Side-chain requirements of a nanobody directed at the acetyltransferase YvbK

A surface that mixes opposite charges with nonpolar side chains and exposed backbone is difficult to bind, because each polar group stripped of water needs a new partner. The site examined here, on the putative N-acetyltransferase YvbK from Gammaproteobacteria, posed this problem across a set of strands and a neighbouring helix and loop. All complexes were modelled, and all binding outcomes were predictions drawn from them rather than measurements.

Target sequence: MQFIEVKSSQIPLDLLLEADPSEASISSYLSESWCFSALDNERILAACIVKPEPQNLAEIFNVSVYPELQGRGIGSQLLKSVLSQLPSKGITRVELGTGTFGYQLTYYQRLGFRVDSIIKDHFLLNYPEPIYENGIQHKDMLRLYAQI

Starting nanobody sequence: QLQLQESGPGLVKPSETLSLTCTVSGGSVSSGGYIWGWIRQPPGKGLEWIGHITMLERTLYNPSLENRVTISVDTSKNQFSLKLSSVTAADTAVYYCARGNPRRALDFGDRSYYRGQGTLVTVSS

Modelled complex:
């Protein structure tokens, strides 16, 4: 399995929709972003979309793995690889937003992210359809950060 | 290049409605992934967030102002607007329109918003 940067055109939309269920949201950050992938025999298994920001900051907008491949550590390995590559691009701080519950919250914290702040009602205001996980509606976004 | 330009009366009488428009050029108010909002700075005080609207036309307002604030968007004119009713002298401020990232805290730091140059609105008899 290889972890490499690819062109945004190489990443299937259905993969990105696994982590972010709005094509409008995805299109808003996909341009001008670095796109990283986990590849197996030229098949894209996972993707991580990172947008550079001023002042040596990068935002991770999407970390996605196909459902049949989830729970195998692929997303964690990809994100570790991405975090190791970002310093050479001049990045010293990485931020992201995630839900207030679910496996992603534990997963990011194992990788060294800490909670910074909360955006109340983010998913209610910015998504046309309710987003459910384990029967619970996502409402608020947690902002996480890591220094690298 | 994105540009935001505030317009509206610089003088408003007490109890009337303050009305401002922000004209967007070099971008679109209907672009996904952004919020469009209003911020003000009263004389000698810090910046105060008023509220914002999303591309889905959903609004979030500062609780201290929410009973008096309306923010709306006109996609055909590529504009968004502020109405603040029942104004008093305490509403005298420089008003800025801004484009923000809905994934960031509303702390009004430089990296959180791209804002216009601002327009002074004075509430006076």
């Amino acid at each position: 399995m290889q972890f490499i940067e690819v062109k945004s055109s190489q990443i299937p939309l259905d993969l990105l929709l696994e982590a972010d269920p709005s094509e409008a949201s995805i299109s808003s950050y996909l341009s001008e972003s670095w796109c990283f992938s986990a590849l197996d025999n030229e098949r894209i298994l996972a993707a991580c979309i990172v947008k550079p920001e001023p002042q040596n900051l990068a935002e991770i907008f999407n970390v996605s793995v196909y459902p049949e491949l989830q729970g195998r550590g692929i997303g964690s390995q990809l994100l570790k690889s991405v975090l190791s590559q970002l310093p050479s691009k001049g990045i010293t701080r990485v931020e992201l937003g995630t839900g207030t519950f679910g496996y992603q919250l534990t997963y990011y914290q194992r990788l060294g992210f800490r909670v910074d702040s909360i955006i109340k009602d983010h998913f209610l205001l910015n998504y046309p359809e309710p987003i459910y996980e384990n029967g619970i509606q996502h409402k608020d976004m947690l902002r996480l950060y890591a220094q690298i | 290049q994105l540009q935001l330009q505030e317009s509206g009366p610089g003088l408003v009488k007490p109890s009337e409605t303050l009305s401002l428009t922000c004209t967007v050029s070099g971008g679109s108010v209907s672009s996904g992934g952004y919020i469009w909002g209003w911020i003000r700075q009263p004389p000698g005080k810090g910046l105060e967030w008023i509220g914002h609207i999303t591309m889905l036309e959903r609004t979030l307002y500062n609780p201290s102002l929410e009973n008096r604030v309306t923010i709306s968007v006109d996609t055909s004119k590529n504009q968004f607007s502020l109405k603040l009713s029942s104004v008093t002298a305490a509403d005298t401020a420089v008003y800025y329109c801004a484009r923000g990232n809905p994934r960031r805290a509303l702390d009004f730091g430089d990296r959180s918003y791209y804002r216009g140059q601002g327009t002074l609105v004075t509430v006076s008899s």

Residues were numbered sequentially along each chain, without an antibody scheme. In the starting model, the binder's CDR2 loop lay along target residues Leu124 to Pro128, while CDR3 reached the strands bearing target Glu59, Phe61, Glu95 and Arg143. Each mutant was made from, and compared with, the best design so far, termed the incumbent.

1. Gly32Glu placed an acidic side chain in the binder's CDR1, where glycine had grazed target Ser28. Modelling suggested that the binder roughly retained its affinity, and the edit was not kept. Glu32 packed against target Ala24 and Ser28, while binder Arg111 lost both its salt bridge to target Glu95 and its proximity to the like-charged target Arg93. These gains and losses may have cancelled.

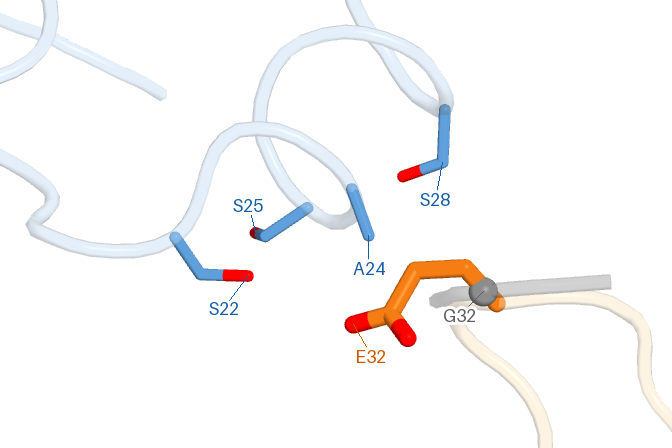
Gly32Glu beside target Ala24 and Ser28, with the old side chain in gray, the new one in orange and target residues in blue. Throughout, dashed lines are the polar contacts of just the one model drawn; the discussion ignores those that don't recur across predictions.

2. Arg103Phe replaced a CDR3 arginine that formed a salt bridge with target Glu59 and rested on target Phe61 and Met141. Its backbone also hydrogen-bonded to target Arg143, whose positive charge lay nearby. In this mutant, predicted binding diminished. No reliable pose emerged, but the result suggested that an aromatic ring could not substitute for the ion pair, even with the like charge removed.

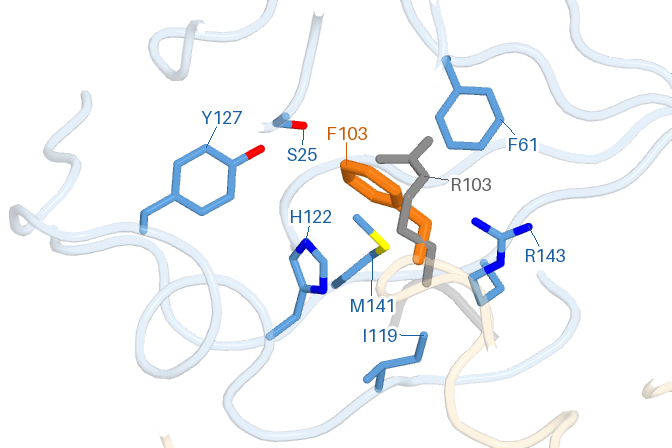
Arg103Phe with target Phe61, Met141 and Arg143.

3. Leu56Asp introduced a carboxylate into CDR2, where leucine had lain against target Asn126, Tyr127 and Pro128. Predicted binding was worse than that of the incumbent. The mutant could not be placed with confidence; plausibly, aspartate offered less nonpolar surface and was costly to desolvate.

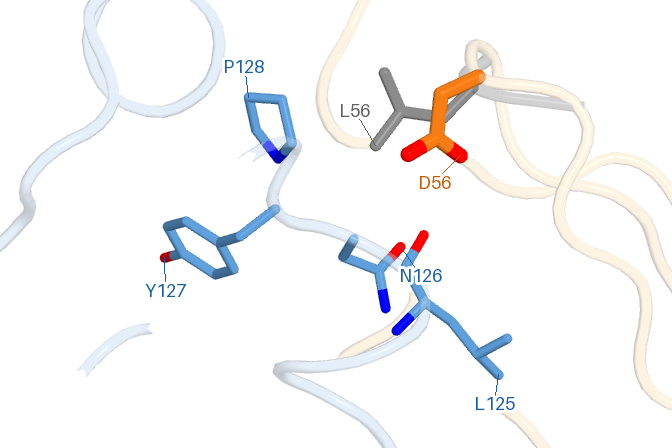
Leu56Asp laid onto the earlier design's pose, beside target Asn126, Tyr127 and Pro128.

4. Arg103Ser put a short hydroxyl side chain in place of the arginine that reached target Glu59, Phe61 and Met141. This CDR3 edit was predicted to weaken binding. Its geometry remained uncertain, although serine was presumably too short to reach the glutamate or cover the nonpolar residues.

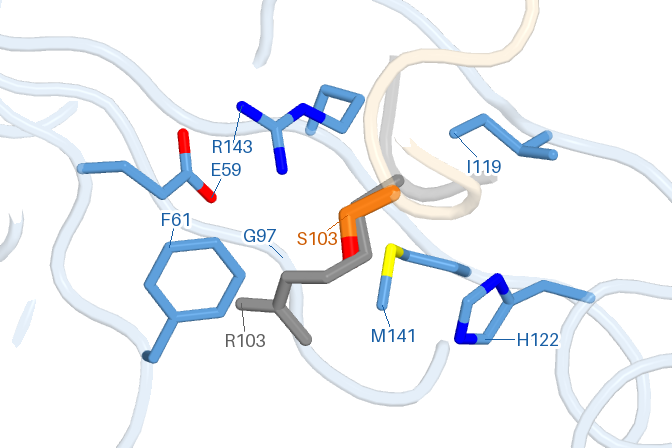
Arg103Ser with target Glu59, Phe61 and Met141.

5. Arg103Gly removed altogether the binder side chain that paired with target Glu59. Modelling suggested that the binder lost affinity, and gave no dependable pose. Glycine could in principle have kept the backbone hydrogen bond to target Arg143, so the loss pointed to the side chain, or to added flexibility in the loop.

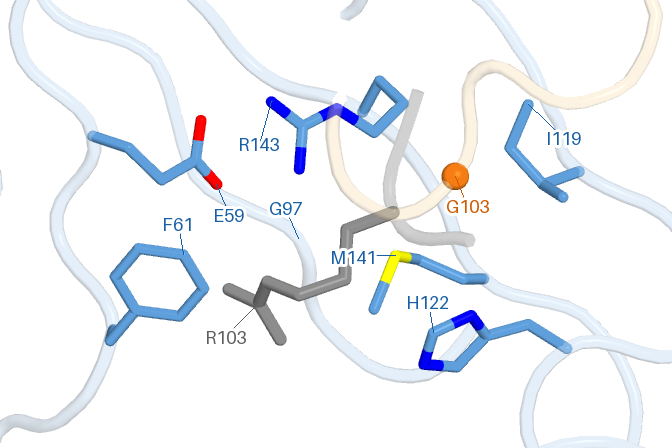
Arg103Gly with target Glu59, Phe61 and Arg143.

6. Leu60Phe enlarged a CDR2 residue that rested against target Leu125. The mutant's computed binding declined, and its contacts could not be assigned. Since both residues were hydrophobic, shape was the likelier cause, with a rigid ring fitting less well than a branched chain.

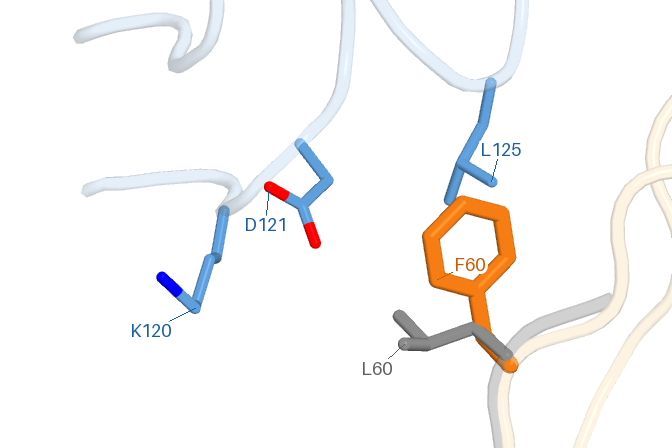
Leu60Phe laid onto the earlier design's pose, near target Lys120, Asp121 and Leu125.

7. Arg104Ile substituted a nonpolar residue for the CDR3 arginine that bridged target Glu59 and Glu95, close to target Arg143. Binding was predicted to be far worse than that of the incumbent. No trustworthy complex was obtained, but isoleucine would probably have left these carboxylates poorly compensated at the interface.

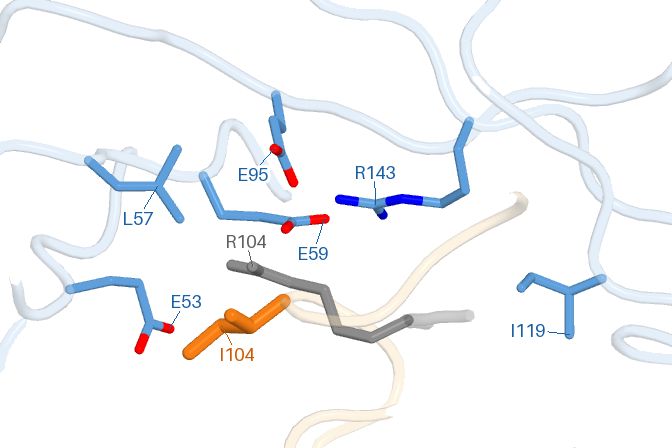
Arg104Ile laid onto the earlier design's pose, with target Glu59, Glu95 and Arg143.

8. Ile35Trp installed an indole in CDR1, where isoleucine had only brushed target Asn126. This bulky edit left predicted binding about as it was, and the starting design remained the incumbent. Trp35 made no persistent contact with the target, which suggested that its extra surface went unused.

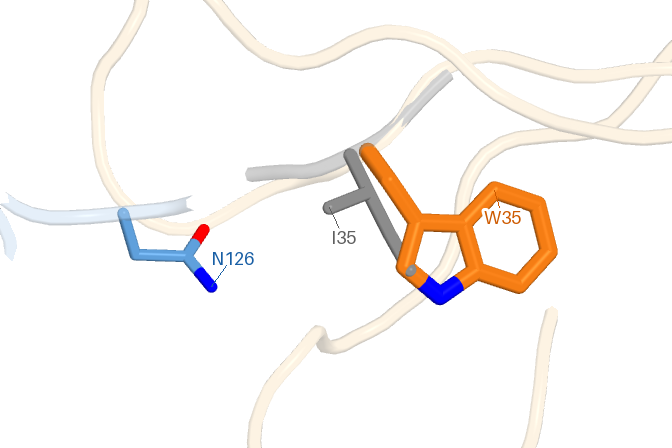
Ile35Trp near target Asn126.

9. Gly32Ala added a methyl group to the CDR1 position that skimmed target Ser28. Modelling suggested that the binder gained affinity, and this mutant became the incumbent. Ala32 touched target Ala24 and Ser28 only lightly, and binder Arg111 again parted from target Glu95 and Arg93. Such slight contacts did not explain the gain. Alanine may have steadied the loop without the desolvation cost that glutamate would have carried.

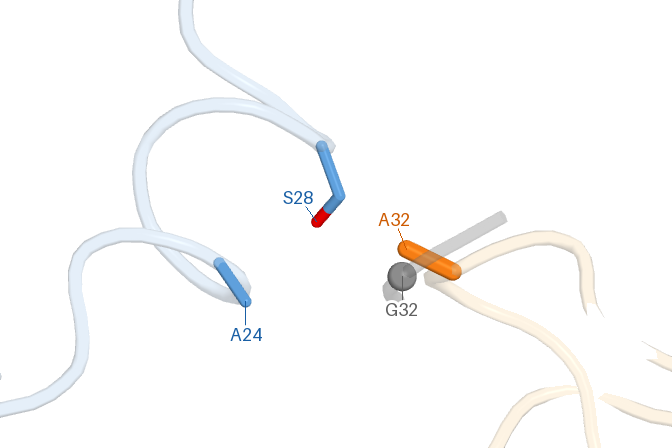
Gly32Ala beside target Ala24 and Ser28.

10. Arg103Ser was next made in the Ala32 background, where the arginine hydrogen-bonded to the backbone of target Ile60 in addition to its earlier contacts with Glu59, Phe61, Met141 and Arg143. The mutant's predicted binding diminished sharply. No pose was well supported, but the steeper fall than before was consistent with removing a more fully engaged arginine.

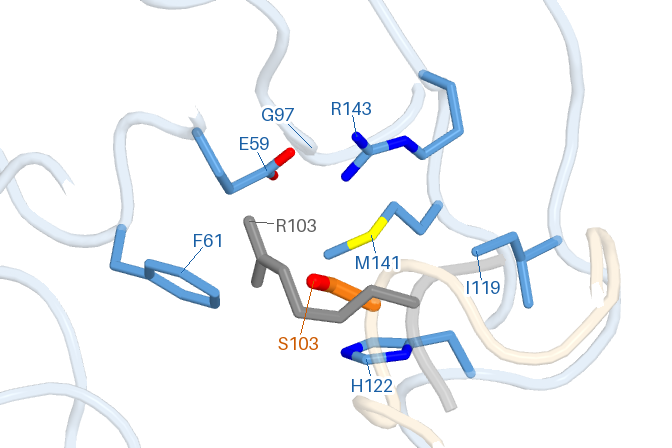
Arg103Ser among target Glu59, Phe61, Met141 and Arg143.

11. Arg103Gly, in the same background, deleted the side chain that had engaged target Glu59, Ile60, Phe61 and Met141. Computed binding was far poorer than that of the incumbent, and the complex was again ill defined. With phenylalanine, serine and glycine all disfavoured, the position appeared to need length and positive charge together.

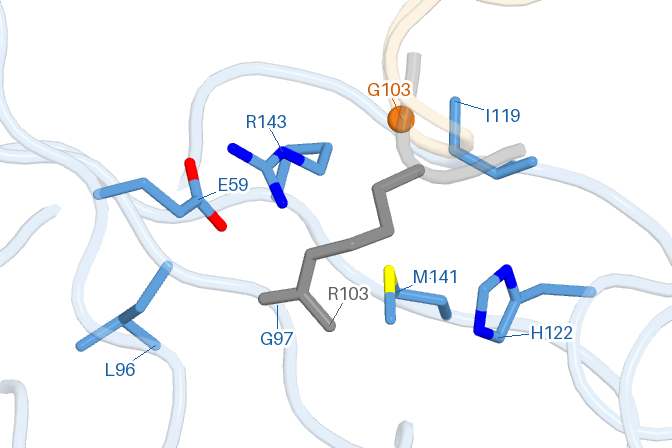
Arg103Gly among target Glu59, Met141 and Arg143.

12. Met55His exchanged a CDR2 methionine, in marginal contact with target Ala24, for a more polar ring. This edit was predicted to strengthen binding, and it joined Ala32 in the incumbent. His55 made only a glancing contact with target Asn126, too little to account for the result. An indirect effect on the conformation of CDR2 was possible.

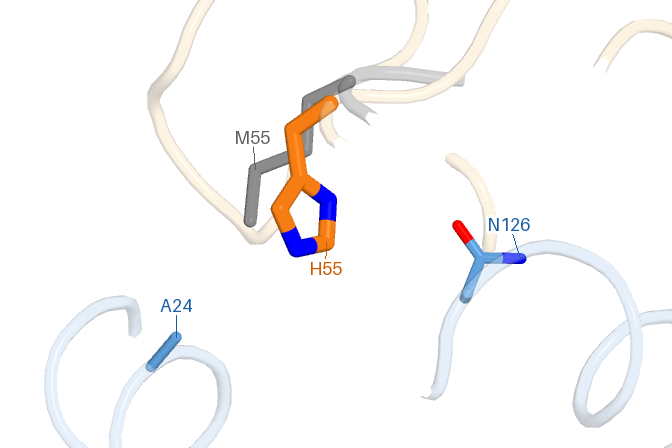
Met55His with target Ala24 and Asn126.

13. Arg58Ser shortened a CDR2 residue that, in the incumbent, hydrogen-bonded to the backbone of target Leu124, Tyr127 and Pro128 and leaned on Leu125. Modelling suggested a large loss of affinity. Ser58 still packed against target Leu125, but the hydrogen bonds were gone. The arginine's value therefore seemed to lie in its guanidinium group, which could reach and donate to several backbone carbonyls at once.

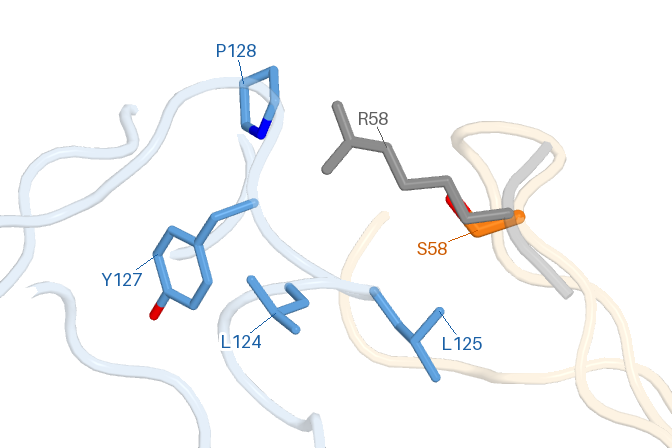
Arg58Ser with target Leu124, Leu125, Tyr127 and Pro128.

14. Leu56Lys placed a positive charge where the binder's leucine had covered target Asn126, Tyr127 and Pro128. Predicted binding fell greatly in this mutant, and its placement was unresolved. Because aspartate had also been disfavoured, the patch probably preferred a nonpolar partner to a charge of either sign.

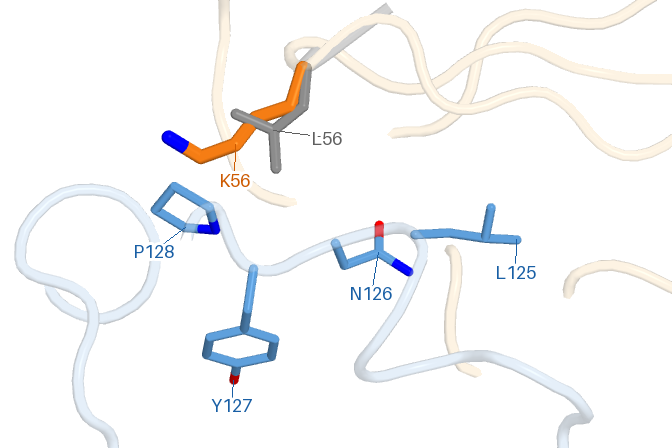
Leu56Lys laid onto the earlier design's pose, beside target Asn126, Tyr127 and Pro128.

15. Thr54Asn introduced an amide in CDR2, where threonine had packed against target Leu125 and hydrogen-bonded to its backbone. Predicted binding was better than that of the incumbent, and the edit was kept. Asn54 gave up the packing, preserved the backbone bond and added a hydrogen bond to target Asn126. Binder Arg58 meanwhile traded its bond to the backbone of target Pro128 for one to that of Leu125. The longer amide, with separate donor and acceptor groups, probably matched this polar end of the helix more closely.

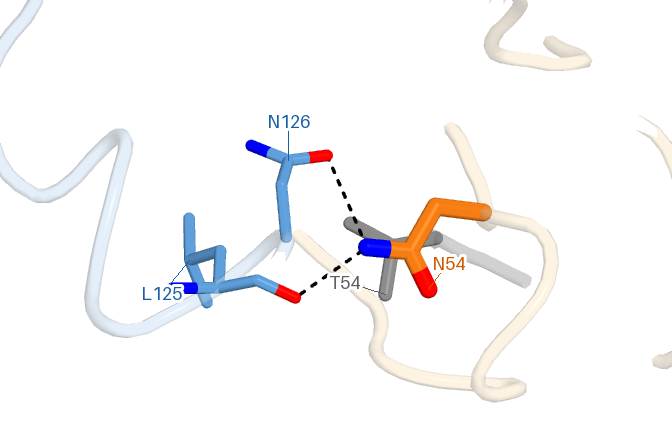
Thr54Asn with target Leu125 and Asn126.

The best design overall carried Gly32Ala, Thr54Asn and Met55His. Its interface was modelled with confidence, and its predicted binding was far better than that of the starting nanobody.

Final nanobody sequence: QLQLQESGPGLVKPSETLSLTCTVSGGSVSSAGYIWGWIRQPPGKGLEWIGHINHLERTLYNPSLENRVTISVDTSKNQFSLKLSSVTAADTAVYYCARGNPRRALDFGDRSYYRGQGTLVTVSS

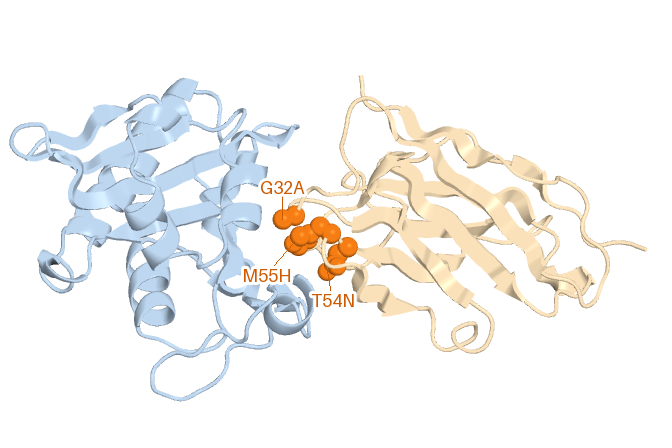
The whole final complex, with the target in pale blue, the binder in pale orange and the side chains that differ from the start as orange spheres.

Taken together, the predictions favoured a binder anchored through both CDR3 and CDR2. In CDR3 they favoured long, cationic side chains facing the target's strands: Arg103 paired with target Glu59 while lying on Phe61 and Met141, and Arg104 bridged target Glu59 and Glu95. Both were preferred to every replacement tried, despite the nearby target Arg143. In CDR2 they favoured Arg58 as a donor to the target backbone, an amide at position 54 facing target Leu125 and Asn126, and leucines at positions 56 and 60 for nonpolar packing.

At the margin, the predictions preferred a small Ala32, which packed against target Ala24 in the final model, and His55, whose benefit remained unexplained; added bulk at binder position 35 brought no evident advantage. The changes they disfavoured in the binder were replacing Arg58, Arg103 or Arg104 with an uncharged residue, placing either charge at position 56, and enlarging Leu60 to phenylalanine.